Reading the interface of a minibinder for a Paenibacillus CBS domain protein

The starting design is an 88-residue helical minibinder that sits against a largely helical patch of its target, a CBS domain-containing protein from an unclassified Paenibacillus.

Target sequence: MTGYTSASSSFVPQVSTSQSCYEALQLFRSYPEAPCAVVCNSLAEPVGLVMRDRFFLQLSSSFLGYYQTDITKLMNTRFLSTVASSTDTDFNLGSISSLKNKAIDRHPELRSDCIVITNEQGQFAGIIDVAVLENGLTYS

Starting design: NEEDDIELAKEFAKLFKEIVDDDDEELVKLIKALIKIIIKLIKKYEESKNKKEKKRIIEIIEELIIAIFELFAILRKKKKKKKKKKNQ

Predicted structure:
């Protein structure tokens, strides 16, 4: 899948479930502005989320543990996802408010994580950077 | 502390035993030095309360991890060149 973001201009790489942490590192190298990568199965369905900063901190704390480890051993499977609206105004005020509430209710360690966007078939379609949501919250 | 540094060096040596021949001793020294720097940076990251400083520390750690893996790639290329047959 080509890179896509909905509420962010950042390009987000897609990783397959068979790729290693070393290959994920190479993707992050190639996409220096990406805040995360999304792990997808062979049906293009998101099964995990890898946040950039957490990934590199994990690698730096145990090189032997992660050198040849599949990315599925590091990915977050408890990511928040939402289905893309078919309208051009995908994030009206009510929709944005609902997403903000769900994002706040996440576990503390996951509250800053990107939100994964899928189409109606459950296939990966993009992400929402939490900073975009916070622009409407933190400035008011 | 020094005990954690020694244990890390032992783990590093095991990793390089699988990848590196004895004739790459200077490369091994370089990678060990990079790992020691990363350890110090992690401690500084954990102690910092400044978001800008934490982000800069992470960016440096990213560059060091990439450098370490590039050195691994060089070693793997050298092994592949040794196996290559020229006479066909």
């Amino acid at each position: 899948m080509t890179g896509y973001t909905s509420a962010s201009s950042s390009f987000v790489p897609q990783v397959s479930t068979s790729q290693s942490c070393y290959e994920a590192l190479q993707l992050f190298r190639s996409y220096p502005e990406a805040p995360c990568a999304v792990v997808c199965n062979s049906l293009a369905e998101p099964v995990g989320l890898v946040m950039r900063d957490r990934f590199f901190l994990q690698l730096s704390s145990s090189f032997l543990g992660y050198y040849q480890t599949d990315i599925t051993k590091l990915m977050n499977t408890r990511f928040l996802s939402t289905v893309a609206s078919s309208t051009d105004t995908d994030f009206n005020l009510g929709s944005i408010s609902s997403l903000k509430n769900k994002a706040i209710d996440r576990h503390p360690e996951l509250r800053s994580d990107c939100i994964v966007i899928t189409n109606e078939q459950g296939q990966f379609a993009g992400i929402i950077d939490v900073a975009v949501l916070e622009n409407g919250l933190t400035y008011s | 502390n020094e005990e954690d540094d020694i244990e890390l060096a032992k783990e590093f040596a095991k990793l390089f035993k699988e990848i590196v021949d004895d004739d790459d001793e200077e490369l091994v020294k370089l990678i060990k030095a990079l790992i020691k720097i990363i350890i110090k940076l992690i401690k500084k990251y954990e102690e910092s309360k400044n978001k800008k400083e934490k982000k800069r520390i992470i960016e440096i750690i990213e560059e060091l991890i990439i450098a370490i893996f590039e050195l691994f790639a060089i070693l793997r290329k050298k092994k592949k060149k040794k196996k290559k047959k020229k006479n066909q």

The binder's third helix supplies most of the interface. Its Ile65, Ile68 and Phe69 cover a hydrophobic surface that includes target Phe56, Phe63 and Tyr67, while its Glu62 and Glu70 pair with target Arg52 and Arg29. The second helix lies along target Leu57 and Ser60, and the first reaches target Leu64 and Tyr67.

Each mutant is made from the best design so far, the incumbent, and ranked against it. All structures and changes in binding described here come from computation, and none from experiment.

The first substitution, K43R, changes a second-helix lysine that has no lasting contact with the target. The mutant ranks about level with the incumbent, which stays. Arginine keeps the positive charge and likewise finds no partner. Binder Ile38 loses touch with target Ser60, and binder Ile65 with target Phe63, at no evident cost.

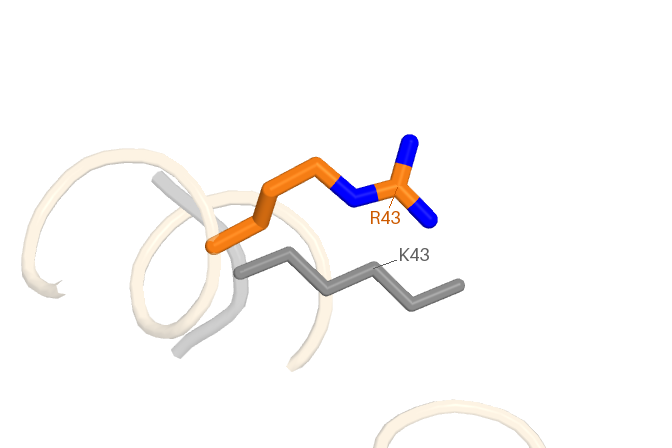
K43R is shown with the old side chain in gray and the new in orange; target residues, blue in the close-ups, are too distant to appear here. These views use one predicted model apiece and draw its polar contacts as dashes; the text counts only contacts that most of the models share.

E62K reverses the charge of the third-helix glutamate that forms a salt bridge with target Arg52 and rests on target Phe56. This mutant ranks lower. It cannot be placed reliably on the target, so its contacts are unknown, but lysine probably turns attraction to the arginine into repulsion.

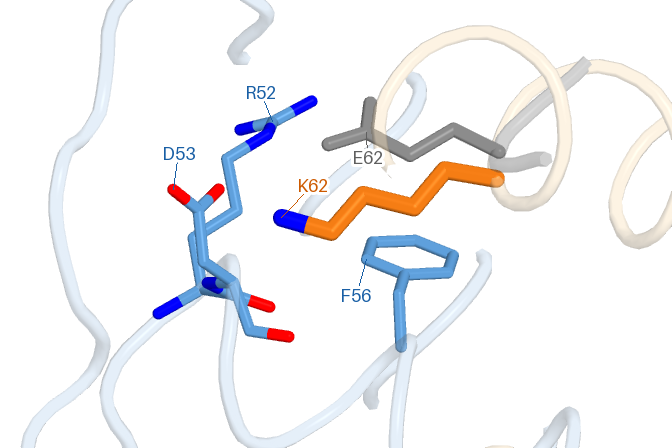
E62K is overlaid on the incumbent's pose, beside target Arg52, Asp53 and Phe56.

Two turns along the same helix, E70Y replaces the glutamate paired with target Arg29. The result is a lower rank, with no dependable binding arrangement. Tyrosine can form hydrogen bonds but is uncharged, so the missing salt bridge is the likely cause.

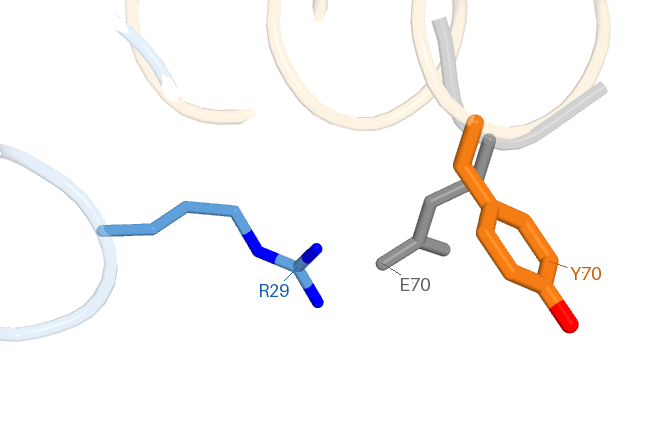
E70Y is superimposed on the incumbent's pose near target Arg29.

E70L gives that same partner of target Arg29 an aliphatic side chain. The mutant ranks below the incumbent, and its placement is uncertain. Leucine is well suited to helices, which suggests that the trouble lies in lost charge pairing more than in damage to the fold.

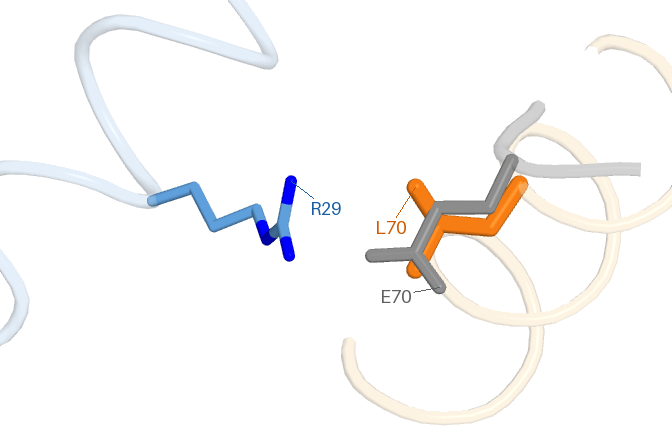
E70L is shown with target Arg29.

E62R puts arginine in place of the glutamate that meets target Arg52 and Phe56. It ranks lower, and no clear docking emerges. As with lysine, a positive side chain would face a positive target residue, a mismatch that extra hydrogen-bonding capacity apparently cannot offset.

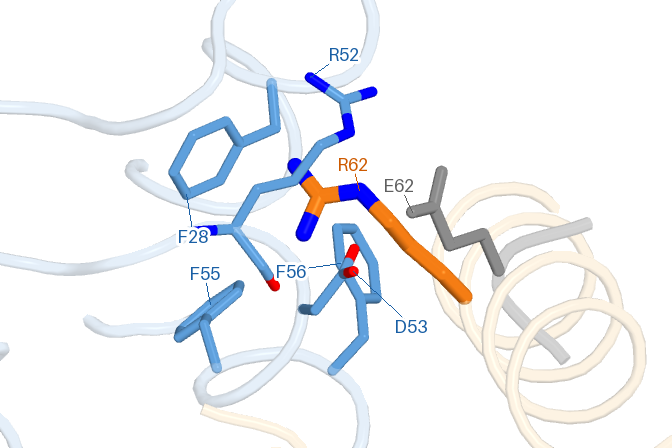
E62R is laid over the incumbent's pose among target Phe28, Arg52, Asp53, Phe55 and Phe56.

On the second helix, I38A trims an isoleucine lying against target Ser60 down to a methyl group. The ranking is essentially unchanged, and the substitution is set aside. Alanine makes no persistent contact, and binder Ile65 comes away from target Phe63. The isoleucine's bulk seems to bring little net benefit.

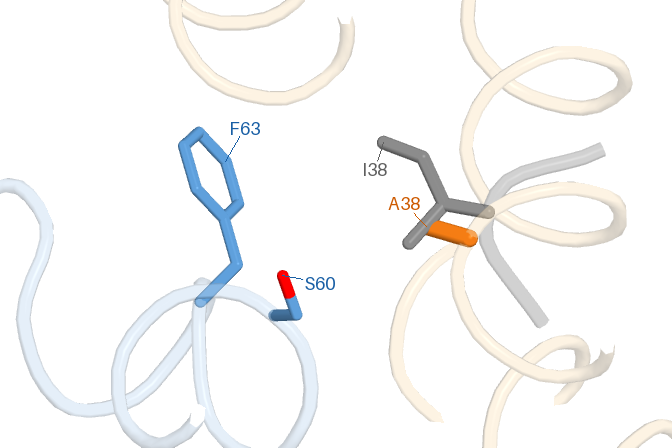
I38A appears alongside target Ser60 and Phe63.

E11Y introduces an aromatic ring on the first helix, where the glutamate has no regular target partner. This design ranks lower. Its position on the target is unresolved, and the known contacts do not explain the drop. Evidently a residue can matter to the prediction without steadily touching the target.

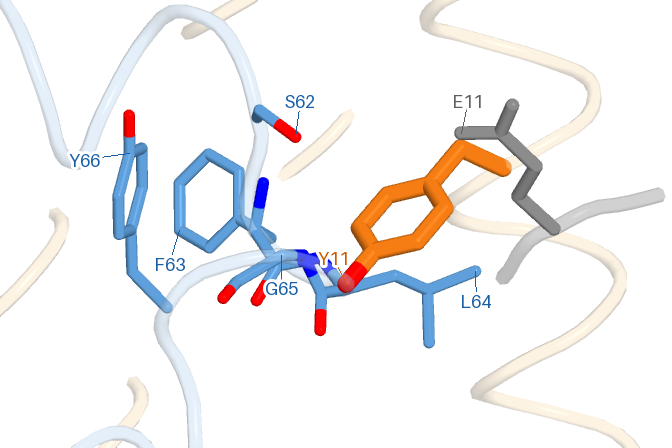
E11Y is mapped onto the incumbent's pose next to target Ser62 through Tyr66.

With E70F, phenylalanine replaces the glutamate that bridges to target Arg29. The incumbent ranks higher, and the mutant has no trustworthy pose. Aromatic rings can stack against arginine, but the tyrosine, leucine and phenylalanine results together suggest that this site prefers a carboxylate.

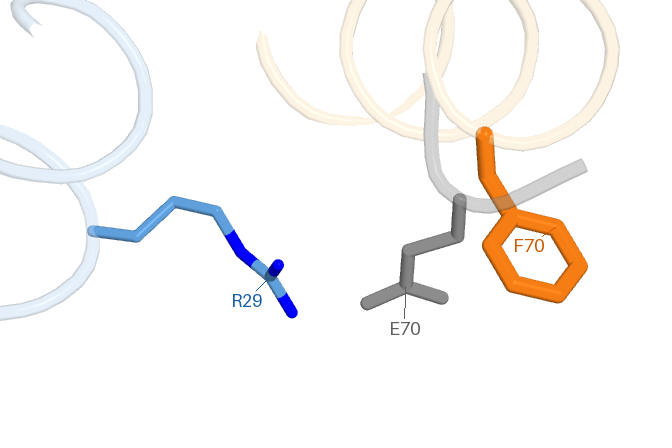
E70F is drawn beside target Arg29.

A73L enlarges a third-helix alanine that makes no consistent contact. The mutant ranks about the same and is not carried forward. The leucine reaches target Tyr22, while binder Arg76 loses its hydrogen bond to target Tyr67. Gain and loss may cancel, which is why a new contact should be read together with changes around it.

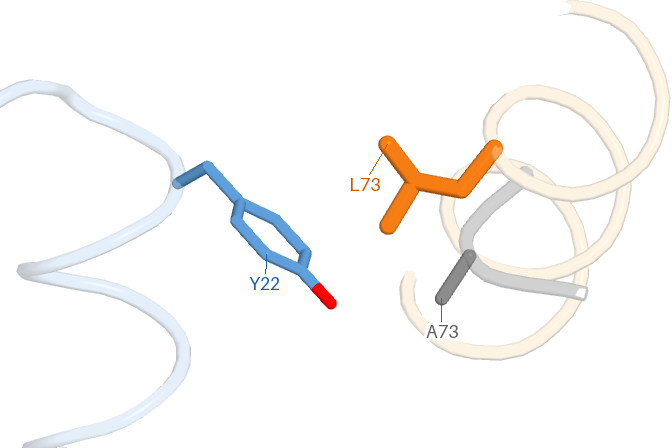
A73L is shown next to target Tyr22.

Y45P exchanges the second-helix tyrosine resting on target Leu57 for proline. It ranks lower, without a well-defined bound position. Proline lacks the backbone amide hydrogen that a helix uses for hydrogen bonding, so it may distort the helix as well as remove the ring's packing surface.

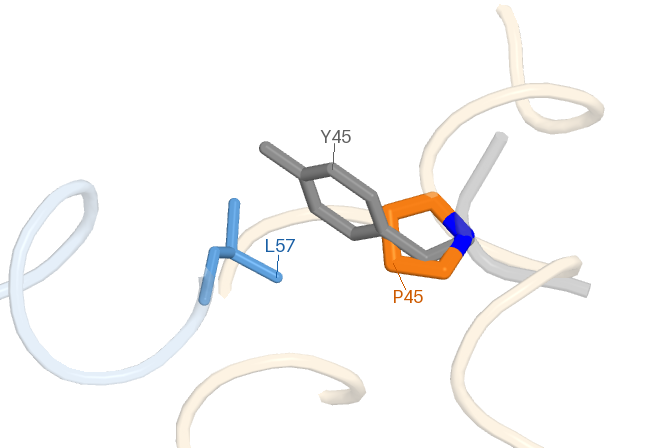
Y45P appears with target Leu57.

E62Y offers a neutral aromatic residue where glutamate contacts target Arg52 and Phe56. The rank is lower, and the docking is too uncertain to interpret. A ring might in principle suit the neighboring phenylalanine, but any such benefit appears insufficient to replace the salt bridge.

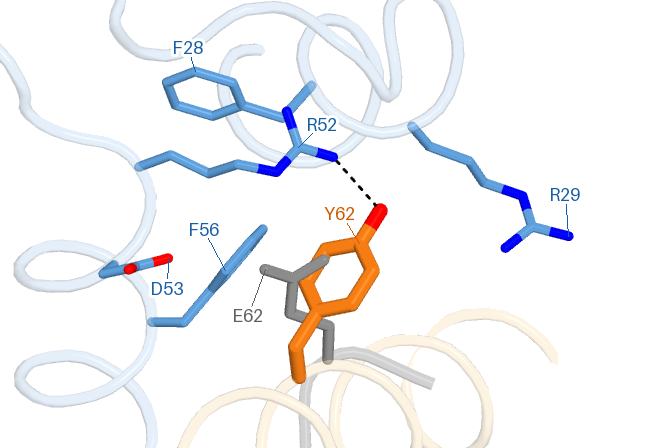
E62Y is shown among target Phe28, Arg29, Arg52, Asp53 and Phe56.

I42R swaps a second-helix isoleucine that touches target Ser60 for a long, charged side chain. The mutant ranks far higher and becomes the incumbent. Arginine forms a hydrogen bond to target Ser60 and lies along both Ser60 and Ser61. These serines make a polar spot, which plausibly suits a flexible chain with a polar tip and enough reach to cover both.

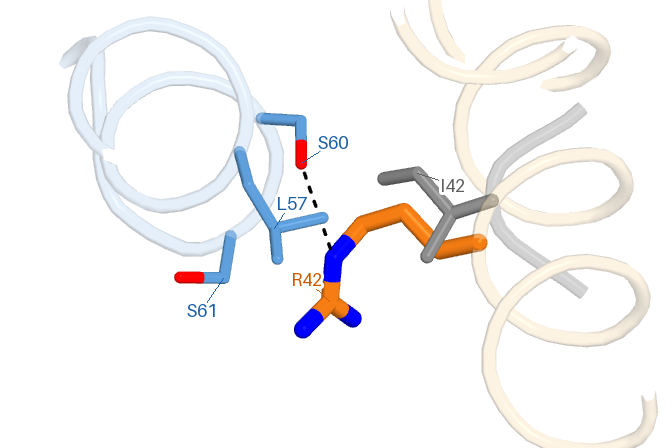
I42R is drawn with target Leu57, Ser60 and Ser61.

With binder Arg42 now in place, E62Q converts the glutamate at target Arg52 and Phe56 into its neutral amide. This mutant ranks lower. Glutamine touches target Arg29 and Phe56, but holds Arg52 only by a hydrogen bond. Since the shape hardly changes, charge is the likely difference.

The effects also spread. Binder Lys55 trades its salt bridge with target Asp53 for one with Glu33, binder Tyr45 gains a hydrogen bond to target Asp53, and binder Ile58 meets target Phe56. Meanwhile, binder Arg42 loses its hydrogen bond to target Ser60, and binder Glu70 its salt bridge to target Arg29.

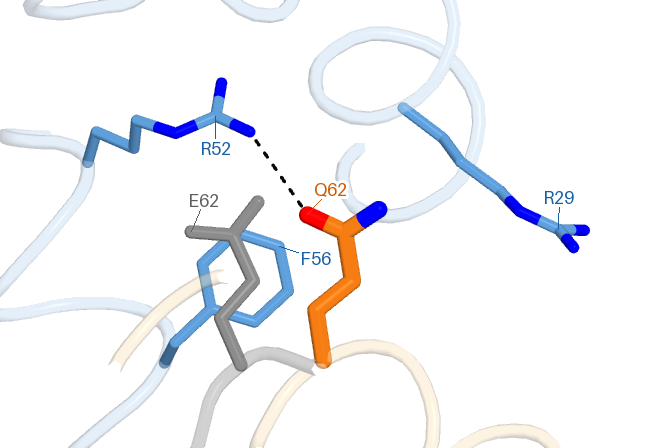
E62Q is shown beside target Arg29, Arg52 and Phe56.

L15Y alters a first-helix leucine that, in this incumbent, sits against target Leu64 and Tyr67. The two designs rank about equally, so leucine stays. Tyrosine touches the same pair, suggesting that there is room for a ring but little for it to add.

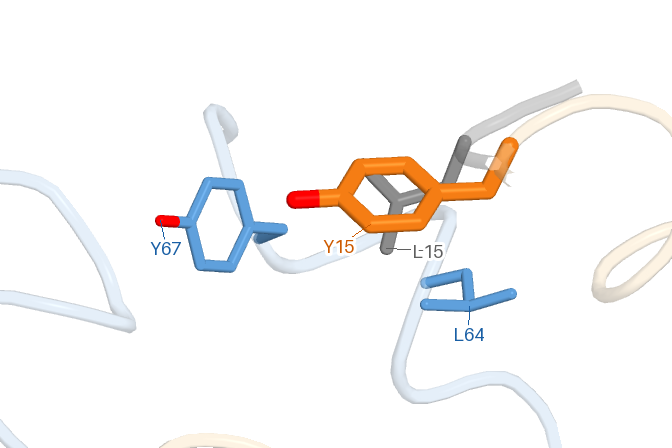
L15Y appears next to target Leu64 and Tyr67.

I66L shifts the branch point of a third-helix side chain that leans on target Arg29. The mutant ranks lower. Leucine keeps that contact and also reaches target Leu25, so lost contacts do not account for the result. Its shape may simply fit less comfortably.

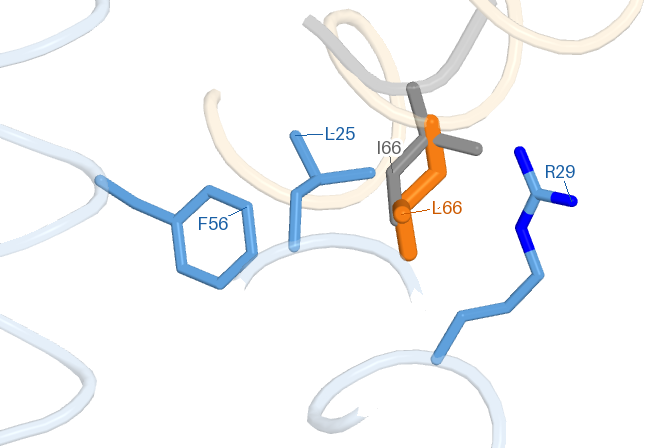
I66L is drawn with target Leu25, Arg29 and Phe56.

I38V removes one carbon from the second-helix isoleucine beside target Ser60. It ranks higher, and the new incumbent carries I38V+I42R. Valine retains target Ser60 and adds Phe63, while binder Arg76 settles against target Tyr67. A modest trim may let the surfaces seat more closely, whereas alanine seems too short to stay in touch.

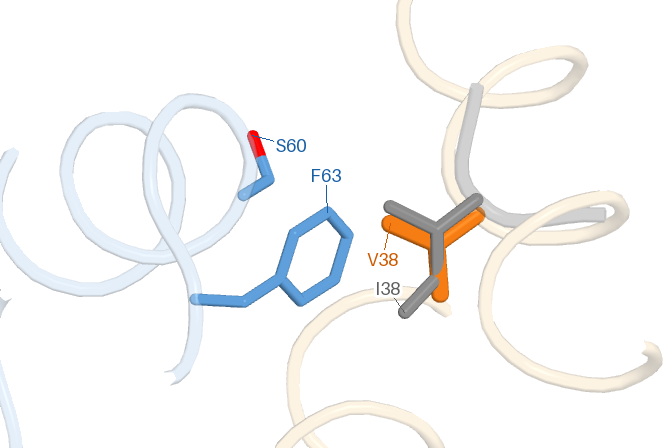
I38V is shown alongside target Ser60 and Phe63.

E62M places a flexible, nonpolar chain where glutamate engages target Arg52 and Phe56. This mutant ranks far lower. Methionine keeps the Phe56 contact without the salt bridge, and binder Lys55 now lies close to target Arg52. Binder Ile65 parts from target Phe56 and binder Arg76 from target Tyr67, although binder Ala73 gains a backbone hydrogen bond to that tyrosine. Removing the acid probably costs twice, by erasing an attraction and leaving like charges together.

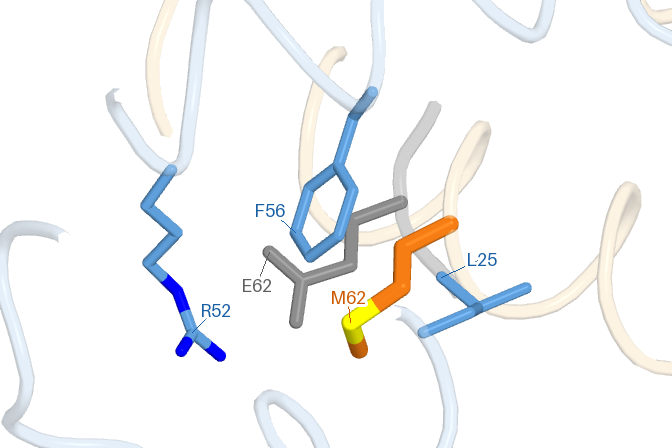
E62M appears with target Leu25, Arg52 and Phe56.

D4N neutralizes an aspartate near the start of the first helix, away from the target. The rank barely moves, and the incumbent is retained. Asparagine makes no stable contact either, so this distant charge seems unimportant to the interface.

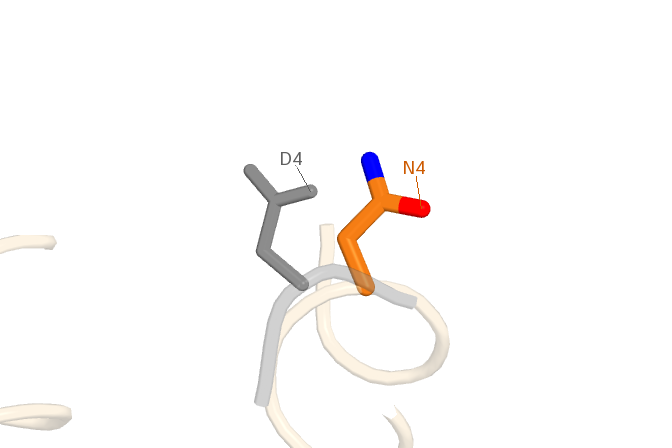
D4N is shown with no target residue near enough to draw.

R42N shortens the binder arginine, which in the current incumbent lies along target Ser60 and Ser61 without its earlier hydrogen bond. The mutant ranks lower. Asparagine does form a hydrogen bond to target Ser60, but the packing across the serines disappears, and binder Val38 and Ile65 both lose target Phe63. Arginine's advantage therefore probably owes more to reach and packing than to that bond, though its charge may also contribute.

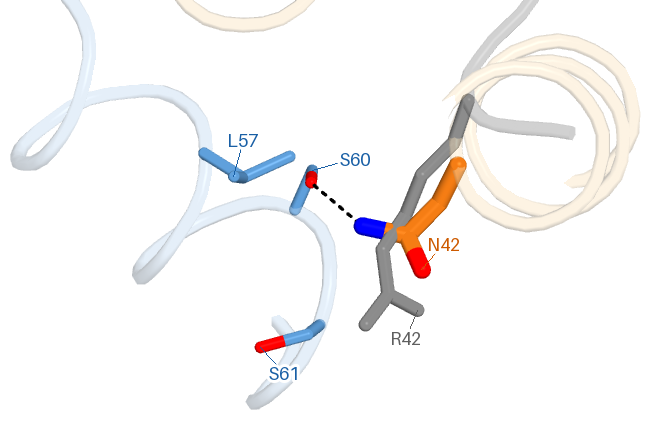
R42N is drawn beside target Leu57, Ser60 and Ser61.

The best design overall is I38V+I42R, which ranks far higher than the start and has a confidently predicted interface.

Final design: NEEDDIELAKEFAKLFKEIVDDDDEELVKLIKALIKIVIKLRKKYEESKNKKEKKRIIEIIEELIIAIFELFAILRKKKKKKKKKKNQ

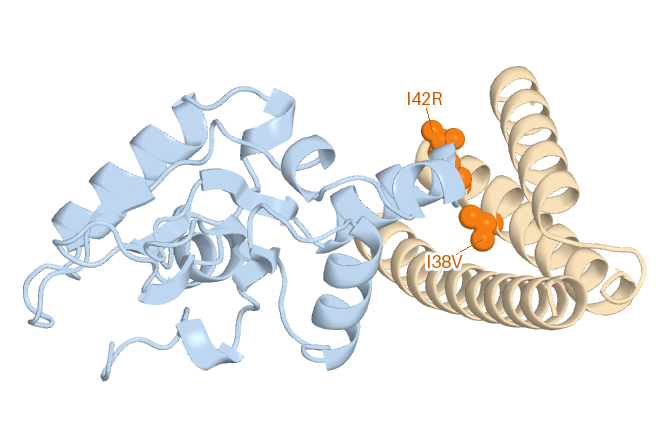
The whole final complex shows the target in pale blue and the binder in pale orange, with binder Val38 and Arg42 as orange spheres.

Against this target, the predictions favor a hydrophobic center flanked by matched charges. Binder Ile58, Ile65, Ile66, Ile68, Phe69 and Phe72 cover the surface around target Leu25, Phe56, Leu59, Phe63, Leu64 and Tyr67, although for most of them the evidence is the modelled structure alone. The clearest preference is for glutamate at binder positions 62 and 70, facing target Arg52 and Arg29. In the final model, binder Glu70 also forms hydrogen bonds to target Tyr22 and Gln26, and binder Lys55 pairs with target Asp53.

On the binder's second helix, the predictions favor a long arginine at 42 to span the target serines and a compact valine at 38 beside target Phe63. Extra bulk at binder positions 15 and 73 is tolerated without evident gain. The changes to avoid, by the same predictions, are a neutral or positive residue at 62, a hydrophobic or aromatic one at 70, asparagine at 42, proline at 45, leucine at 66 and tyrosine at 11.